Mutations in a minibinder directed at a BrnT family toxin

The target was a bacterial toxin of the BrnT family.

Target sequence: MRIRWHEPKRQQVLSQRQIDVAQLDELFELPYIEDQRNDDPEQYRVIGFAGGRLVSFIIEYREDQFGDFVWVVTAWHATLQEQRAYEREVY

Starting binder sequence: MSIAETKEQLREYERQLRAVKRALKATGGSPEAVARRDALLREVHDFLSSNPNIAFLSPEIRALGAETDPKARYEAGQKALQKALYKL

Folding the sequences together gives this model.
């Protein structure tokens, strides 16, 4: 699965939250949950492990001339509510 | 069918569900988009029901098959596909 992002935003999230949004690849290889966060723009939240921590990502499903890819908007450390939702669905 | 092929098909169904939701929005629920959604959800249910790699999702598969409200059925289909992907 191809994953893309806005590099200035990646650096901002990394410096402010110590999360590298490029690590979304790892999340998709492990148990995760997803819900639709917004219709317009069409955005989804995925919650799963990346970099050894439970992380929430906001993503978009996009397409270019090479096919489908996932665009990463932002990320944060999972809130307590998000952690409980993950534990309820995965365990 | 292999685990990898099963995952690939599940991701394709997710893509198709997103596409039909966009078509329903764009057309204001045209009969063609409604029929496309309903056919797709039947195909998803059939695939999940017949695939031995994902039979462990019987509750989610039953919920999808029993749901009659269109919005709830779409959500049940998405949930079943997502759960199949992360459990495989």
């Amino acid at each position: 699965m191809r994953i893309r992002w806005h590099e200035p935003k990646r650096q901002q999230v990394l410096s402010q939250r110590q999360i590298d949004v490029a690590q979304l690849d790892e999340l998709f290889e492990l148990p995760y949950i997803e819900d639709q966060r917004n219709d317009d723009p069409e955005q989804y939240r995925v919650i799963g492990f990346a970099g050894g921590r439970l992380v929430s990502f906001i993503i978009e499903y996009r397409e270019d001339q090479f096919g489908d890819f996932v665009w990463v908007v932002t990320a944060w450390h999972a809130t307590l509510q998000e952690q409980r939702a993950y534990e309820r669905e995965v365990y | 069918m292999s685990i990898a092929e099963t995952k690939e098909q599940l991701r394709e169904y997710e893509r198709q569900l997103r596409a039909v939701k966009r078509a329903l929005k764009a057309t204001g629920g045209s009969p063609e988009a409604v029929a496309r959604r309903d056919a797709l959800l039947r195909e998803v249910h059939d695939f999940l029901s017949s695939n031995p790699n994902i039979a462990f999702l019987s509750p989610e598969i039953r919920a999808l098959g029993a749901e009659t409200d269109p919005k709830a059925r779409y959500e049940a289909g998405q949930k079943a596909l997502q759960k199949a992907l992360y459990k495989l």

All structures and binding effects described here were predicted by computation rather than measured in a laboratory.

1. The first mutant carried R22K+I54L+A66S. Binder Arg22, in helix 1, had formed a salt bridge with target Glu42, whereas Ile54 in a loop and Ala66 in helix 3 had no consistent contact with the target. Within the binder, these changes decreased its predicted affinity. No reliable binding pose emerged, and the starting design remained the parent sequence, the best design so far. Lysine keeps the charge but may lack the reach and hydrogen-bonding geometry of arginine, although the other mutations could also have contributed.

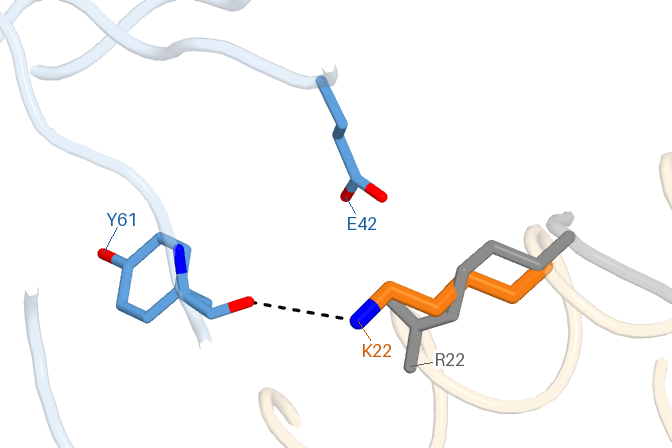
R22K is shown near target Glu42 and Tyr61, with the old side chain in gray, the new one in orange and target residues in blue. Throughout, dashed lines are the polar contacts of just the one model drawn; the text counts only contacts that most of the models share.

2. R15Y+R18W replaced two helix 1 arginines with aromatic residues. Arg15 had packed against target Asp68 and formed a salt bridge with it, while Arg18 had rested on target Tyr44 and Tyr61. After these mutations, the binder was predicted to bind far more loosely. It could not be placed with confidence, suggesting that aromatic bulk did not compensate for the lost positive charges.

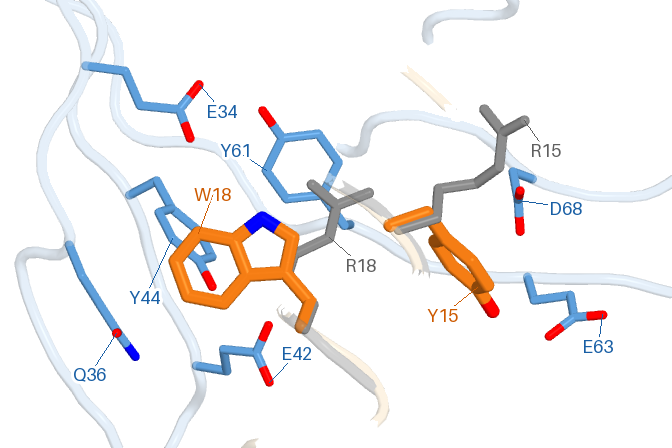
R15Y+R18W is overlaid on the parent pose, near target Tyr44, Tyr61 and Asp68.

3. R18M+K79G altered Arg18, which lay against the two target tyrosines, and helix 4 Lys79, which paired with target Glu89. With this combination, modelled binding suffered greatly. The complex had no dependable geometry. Methionine is long and flexible but offers aromatic rings no cation, and glycine may have destabilized the helix as well as removing the salt bridge.

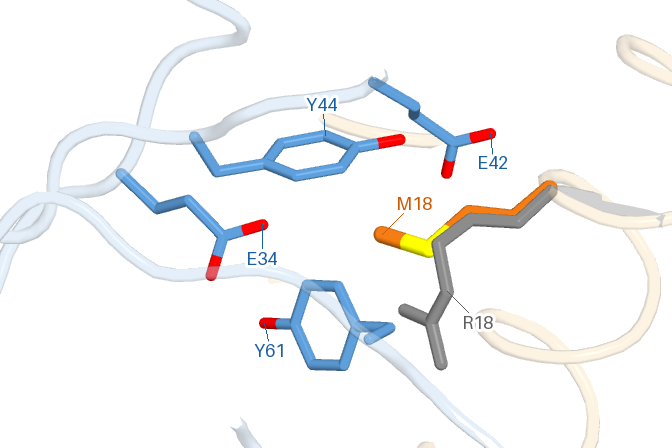
R18M is superimposed on the parent pose, beside target Tyr44 and Tyr61.

4. R15E+R18Y+R22M removed the arginines that met target Asp68, the Tyr44 and Tyr61 pair, and Glu42, respectively. When these mutations were applied, computed binding went down sharply. No convincing pose was found. A plausible cause was the loss of positive charge opposite an acidic surface, compounded by repulsion between binder Glu15 and target Asp68.

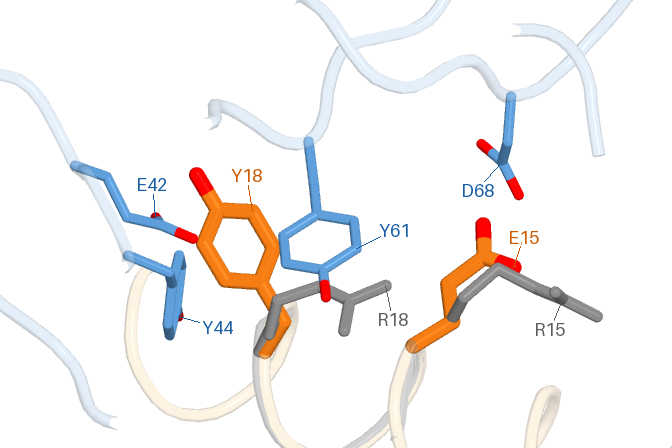
R15E+R18Y is laid onto the parent pose, with target Glu42, Tyr44, Tyr61 and Asp68.

5. R18L+K25R changed Arg18, the partner of target Tyr44 and Tyr61, and helix 1 Lys25, which only grazed target Asp39 and Asp40. Together the changes greatly decreased the binder's predicted affinity. Its position on the target became uncertain. Since K25R preserved charge at a marginal contact, the shorter, uncharged Leu18 was the likelier cause.

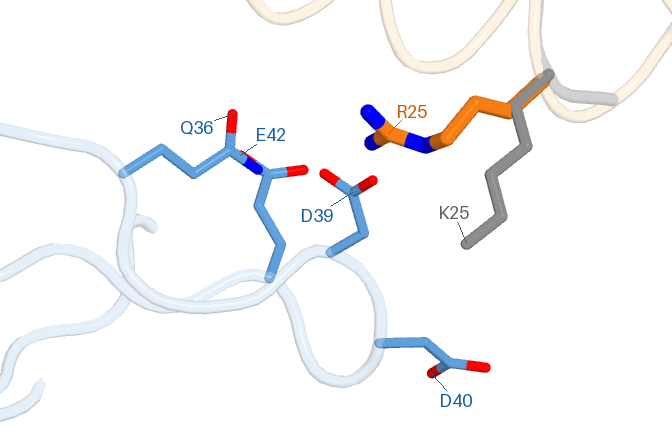
K25R is overlaid on the parent pose, near target Asp39 and Asp40.

6. R11F+Y86F placed phenylalanine in helices 1 and 4. Arg11 had touched target Met1, while binder Tyr86 had packed against target Pro31 and Val90 and hydrogen-bonded to the backbone of Glu89. After these mutations, the binder was expected to bind far more tightly, and the mutant became the parent sequence. Phe11 lay against target Met1 and Tyr32, and Phe86 settled among target Pro31, Tyr32, Ile33, Tyr86, Glu89 and Val90. Binder Arg22 and Lys87 gained hydrogen bonds to the target backbone at Tyr61 and Val90, respectively, and binder Lys83 took over the salt bridge to target Glu89 from Lys79. Nonpolar rings probably suited these largely hydrophobic patches, though the contributions of the two mutations could not be separated.

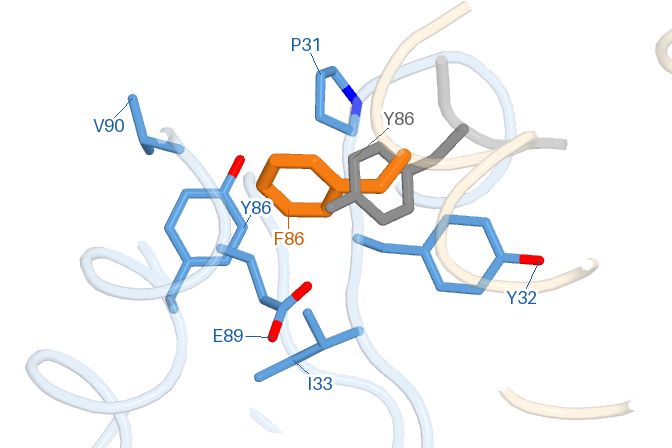
Binder Y86F is shown among target Pro31, Tyr32, Ile33, Tyr86, Glu89 and Val90.

7. R15S+F86R replaced Arg15, which paired with target Asp68, and Phe86, which occupied the patch around target Pro31 and Val90. In this case, predicted binding suffered severely. No trustworthy arrangement of the two chains was obtained. Serine cannot form the salt bridge, and arginine would probably be costly to bury among nonpolar side chains.

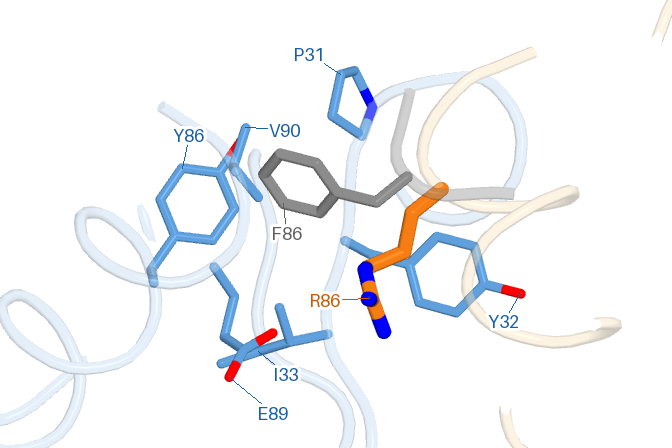
F86R is shown with nearby target residues, including Pro31, Ile33 and Val90.

8. R22N+F86L changed Arg22, which engaged target Glu42 and the Tyr61 backbone, and Phe86 in its hydrophobic patch. With both applied, modelled binding fell steeply. The binding mode was unresolved. Asparagine is neutral and was probably too short to replace arginine, while leucine may have covered the patch less fully than a flat ring.

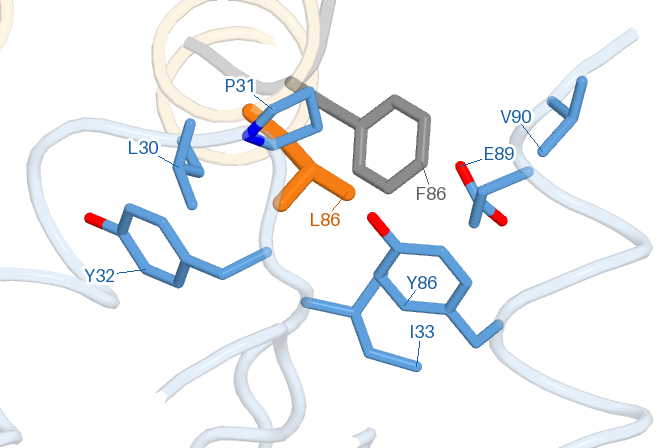
F86L is superimposed on the parent pose, near target Pro31, Tyr32, Ile33 and Val90.

9. Q82M+L85G lay in helix 4, where Gln82 had packed against target Glu34 and Leu85 had brushed target Tyr32. These changes greatly reduced the binder's computed affinity. Met82 met target Ile33, and Gly85 made no persistent contact. Binder Phe86 lost its packing against target Ile33 and Tyr86, and Lys87 lost its hydrogen bond to target Val90. These neighbouring losses suggested a disturbed helix end, perhaps because glycine favors helices poorly.

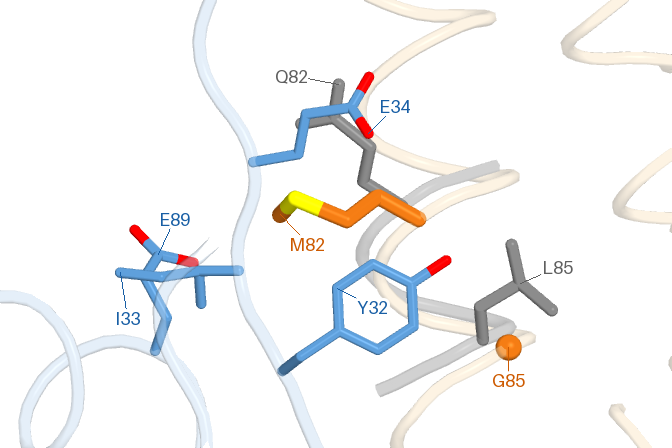
Q82M+L85G is shown with target Tyr32, Ile33, Glu34 and Glu89.

10. R18T+F86I put β-branched residues in place of Arg18, beside target Tyr44 and Tyr61, and Phe86, beside target Pro31 and its neighbours. After the substitutions, the binder was predicted to hold the target much more loosely. No credible pose remained. Both new side chains were probably too short to reproduce the earlier packing, and β-branching can also strain a helix.

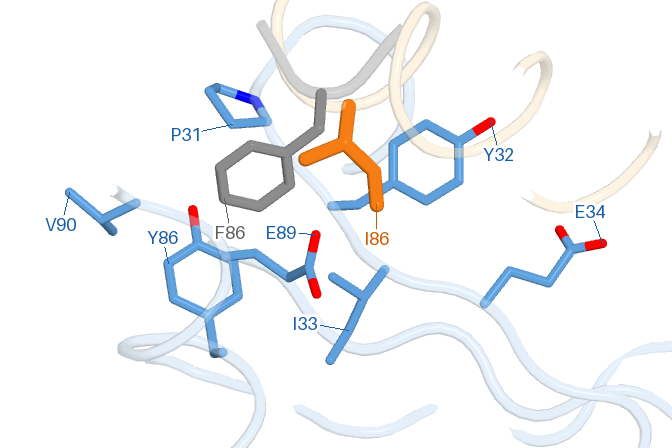
F86I is laid onto the parent pose, near target Pro31, Ile33 and Val90.

11. R18A+R22Y+K83I removed three positive charges. Arg18 had contacted target Tyr44 and Tyr61, Arg22 had engaged Glu42 and the Tyr61 backbone, and Lys83 had paired with Glu89. For this mutant, computed binding suffered heavily. The binder could not be reliably positioned, consistent with a loss of charge complementarity on both contacting helices.

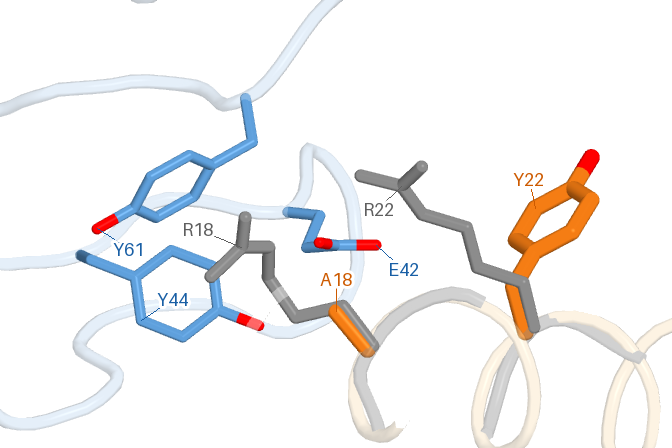
R18A+R22Y is overlaid on the parent pose, with target Glu42, Tyr44 and Tyr61.

12. F11Q+F86M exchanged Phe11, which lay on target Met1 and Tyr32, and Phe86, which spanned the patch around target Pro31 and Val90. When this pair was introduced, predicted binding dropped by a large margin. Gln11 made no stable contact, and Met86 retained only target Pro31. Binder Lys21 gained a salt bridge with target Asp39, which apparently could not offset the lost aromatic packing.

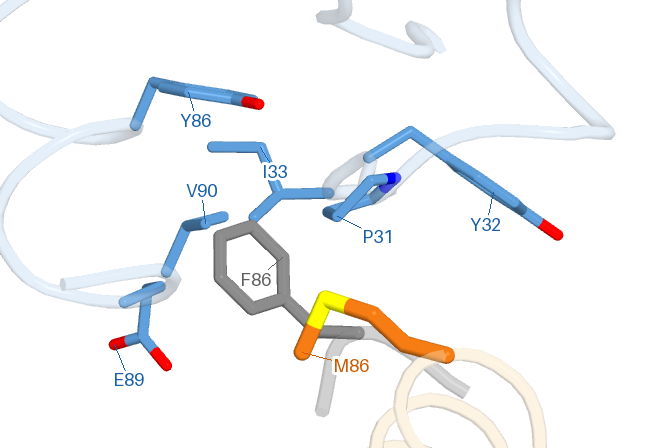
Binder F86M is shown among target Pro31, Tyr32, Ile33, Tyr86, Glu89 and Val90.

13. F11Y+R18M+R22D ran along helix 1. Phe11 had touched target Met1 and Tyr32, Arg18 had met Tyr44 and Tyr61, and Arg22 had engaged Glu42 and the Tyr61 backbone. The changes greatly lowered the binder's expected affinity. No well-defined complex was predicted. Binder Asp22 may have repelled target Glu42, and with both arginines gone, little could be inferred about tyrosine at position 11.

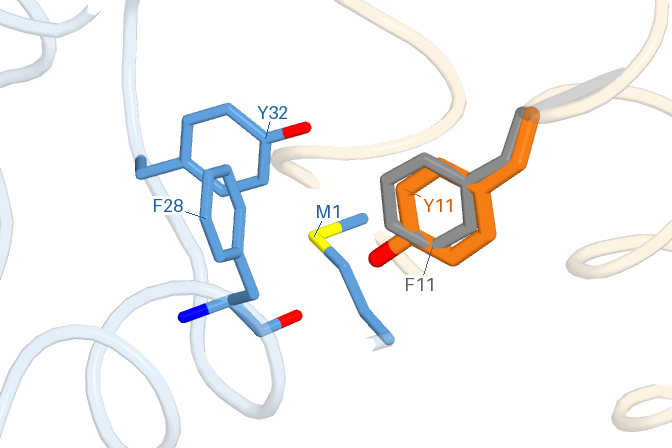
F11Y is superimposed on the parent pose, beside target Met1, Phe28 and Tyr32.

14. K7R+E14Q+K21R also lay in helix 1. Lys7 and Glu14 had made glancing contact with target Glu29 and Tyr32, respectively, and Lys21 had hydrogen-bonded to target Gln36. After these mutations, the binder was predicted to bind more tightly, and this mutant became the parent sequence. Arg7 formed a hydrogen bond to the backbone of target Phe28, Gln14 lightly touched target Tyr32 and Glu34, and Arg21 kept the Gln36 bond while adding a salt bridge to target Asp39. The longer reach of arginine may have helped, as may the removal of a negative charge near an acidic surface, but none of these mutations was tested alone.

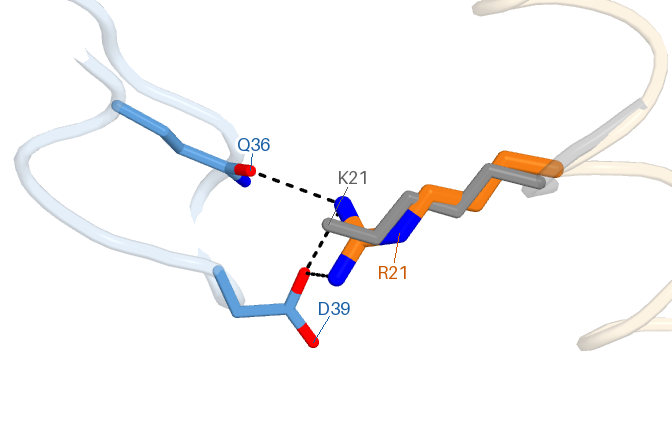
K21R is shown beside target Gln36 and Asp39.

15. R7L+R15V+F86D altered Arg7, bonded to the backbone of target Phe28, Arg15, paired with target Asp68, and Phe86, seated in the hydrophobic patch. Here, modelled binding suffered greatly. The binder's placement was indeterminate. Leucine and valine side chains cannot make the former polar contacts, and aspartate was probably ill suited to a largely nonpolar site bordered by target Glu89.

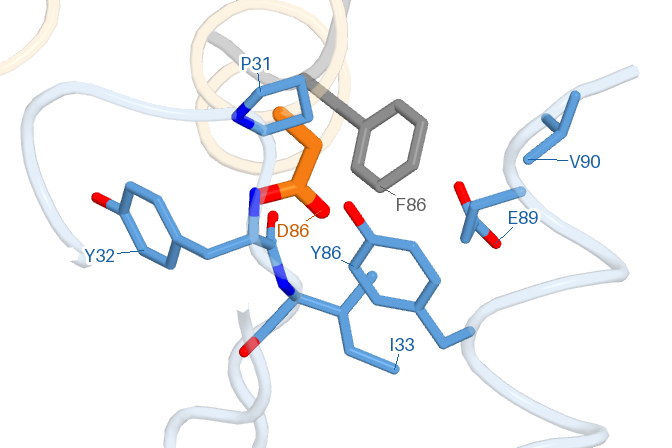
F86D is laid onto the parent pose, near target Pro31, Ile33, Glu89 and Val90.

16. F11L+R21A replaced Phe11, which packed against target Met1 and Tyr32, and Arg21, which engaged target Gln36 and Asp39. When these mutations were applied, predicted binding went down, and the parent sequence was retained. Leu11 only skimmed target Tyr32, and Ala21 had no lasting contact. Both smaller side chains seemed to fall short of their former partners.

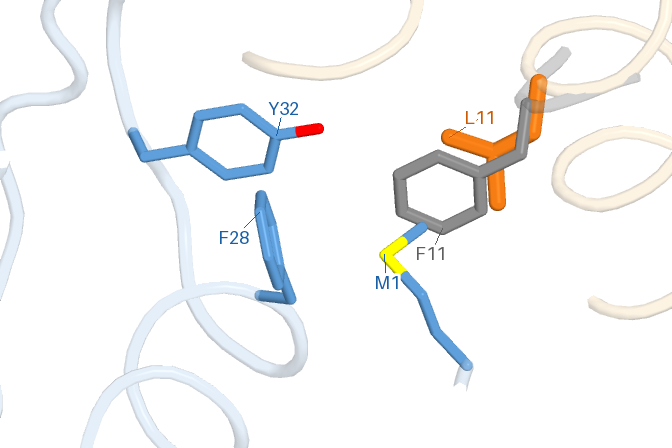
F11L is shown with target Met1, Phe28 and Tyr32.

The best design overall was mutant 14, which combined R11F+Y86F with K7R+E14Q+K21R. Its interface was modelled with confidence, and its predicted binding was far better than that of the starting design.

Final binder sequence: MSIAETREQLFEYQRQLRAVRRALKATGGSPEAVARRDALLREVHDFLSSNPNIAFLSPEIRALGAETDPKARYEAGQKALQKALFKL

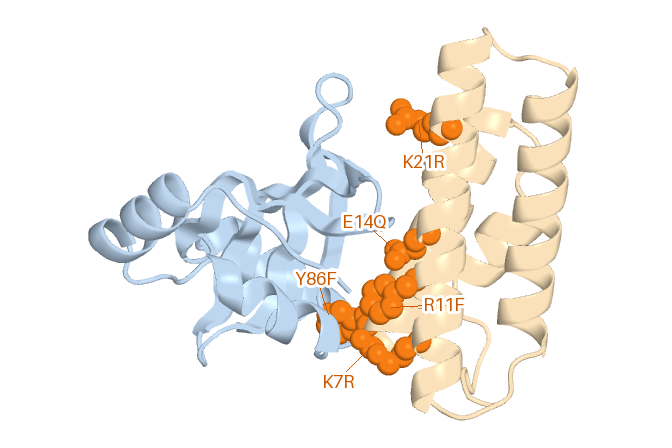
The final complex is shown with the target in pale blue, the binder in pale orange and side chains that differ from the start as orange spheres.

The predictions favored a binder that combined positive charge with aromatic packing. On helix 1, they favored Arg15 opposite target Asp68, Arg18 against Tyr44 and Tyr61, and Arg22 reaching Glu42 and the Tyr61 backbone. Every mutant that replaced one of these arginines fared worse, although each carried other mutations too. Long basic side chains also suited the flanking positions, with Arg7 at the backbone of target Phe28, Arg21 at Gln36 and Asp39, and Lys25 at Asp39.

Phenylalanine was favored at binder position 11, against target Met1 and Tyr32, and at binder position 86, among target Pro31, Tyr32, Ile33, Tyr86, Glu89 and Val90. Around the latter, helix 4 supplied polar contacts from Gln82, Lys83 and Lys87 to target Glu34, Glu89 and the Val90 backbone, respectively. As far as combined mutations allowed a judgement, the predictions argued against neutralizing or reversing the charges facing the acidic surface, replacing either phenylalanine with an aliphatic, polar or charged residue, and introducing glycine into helix 4.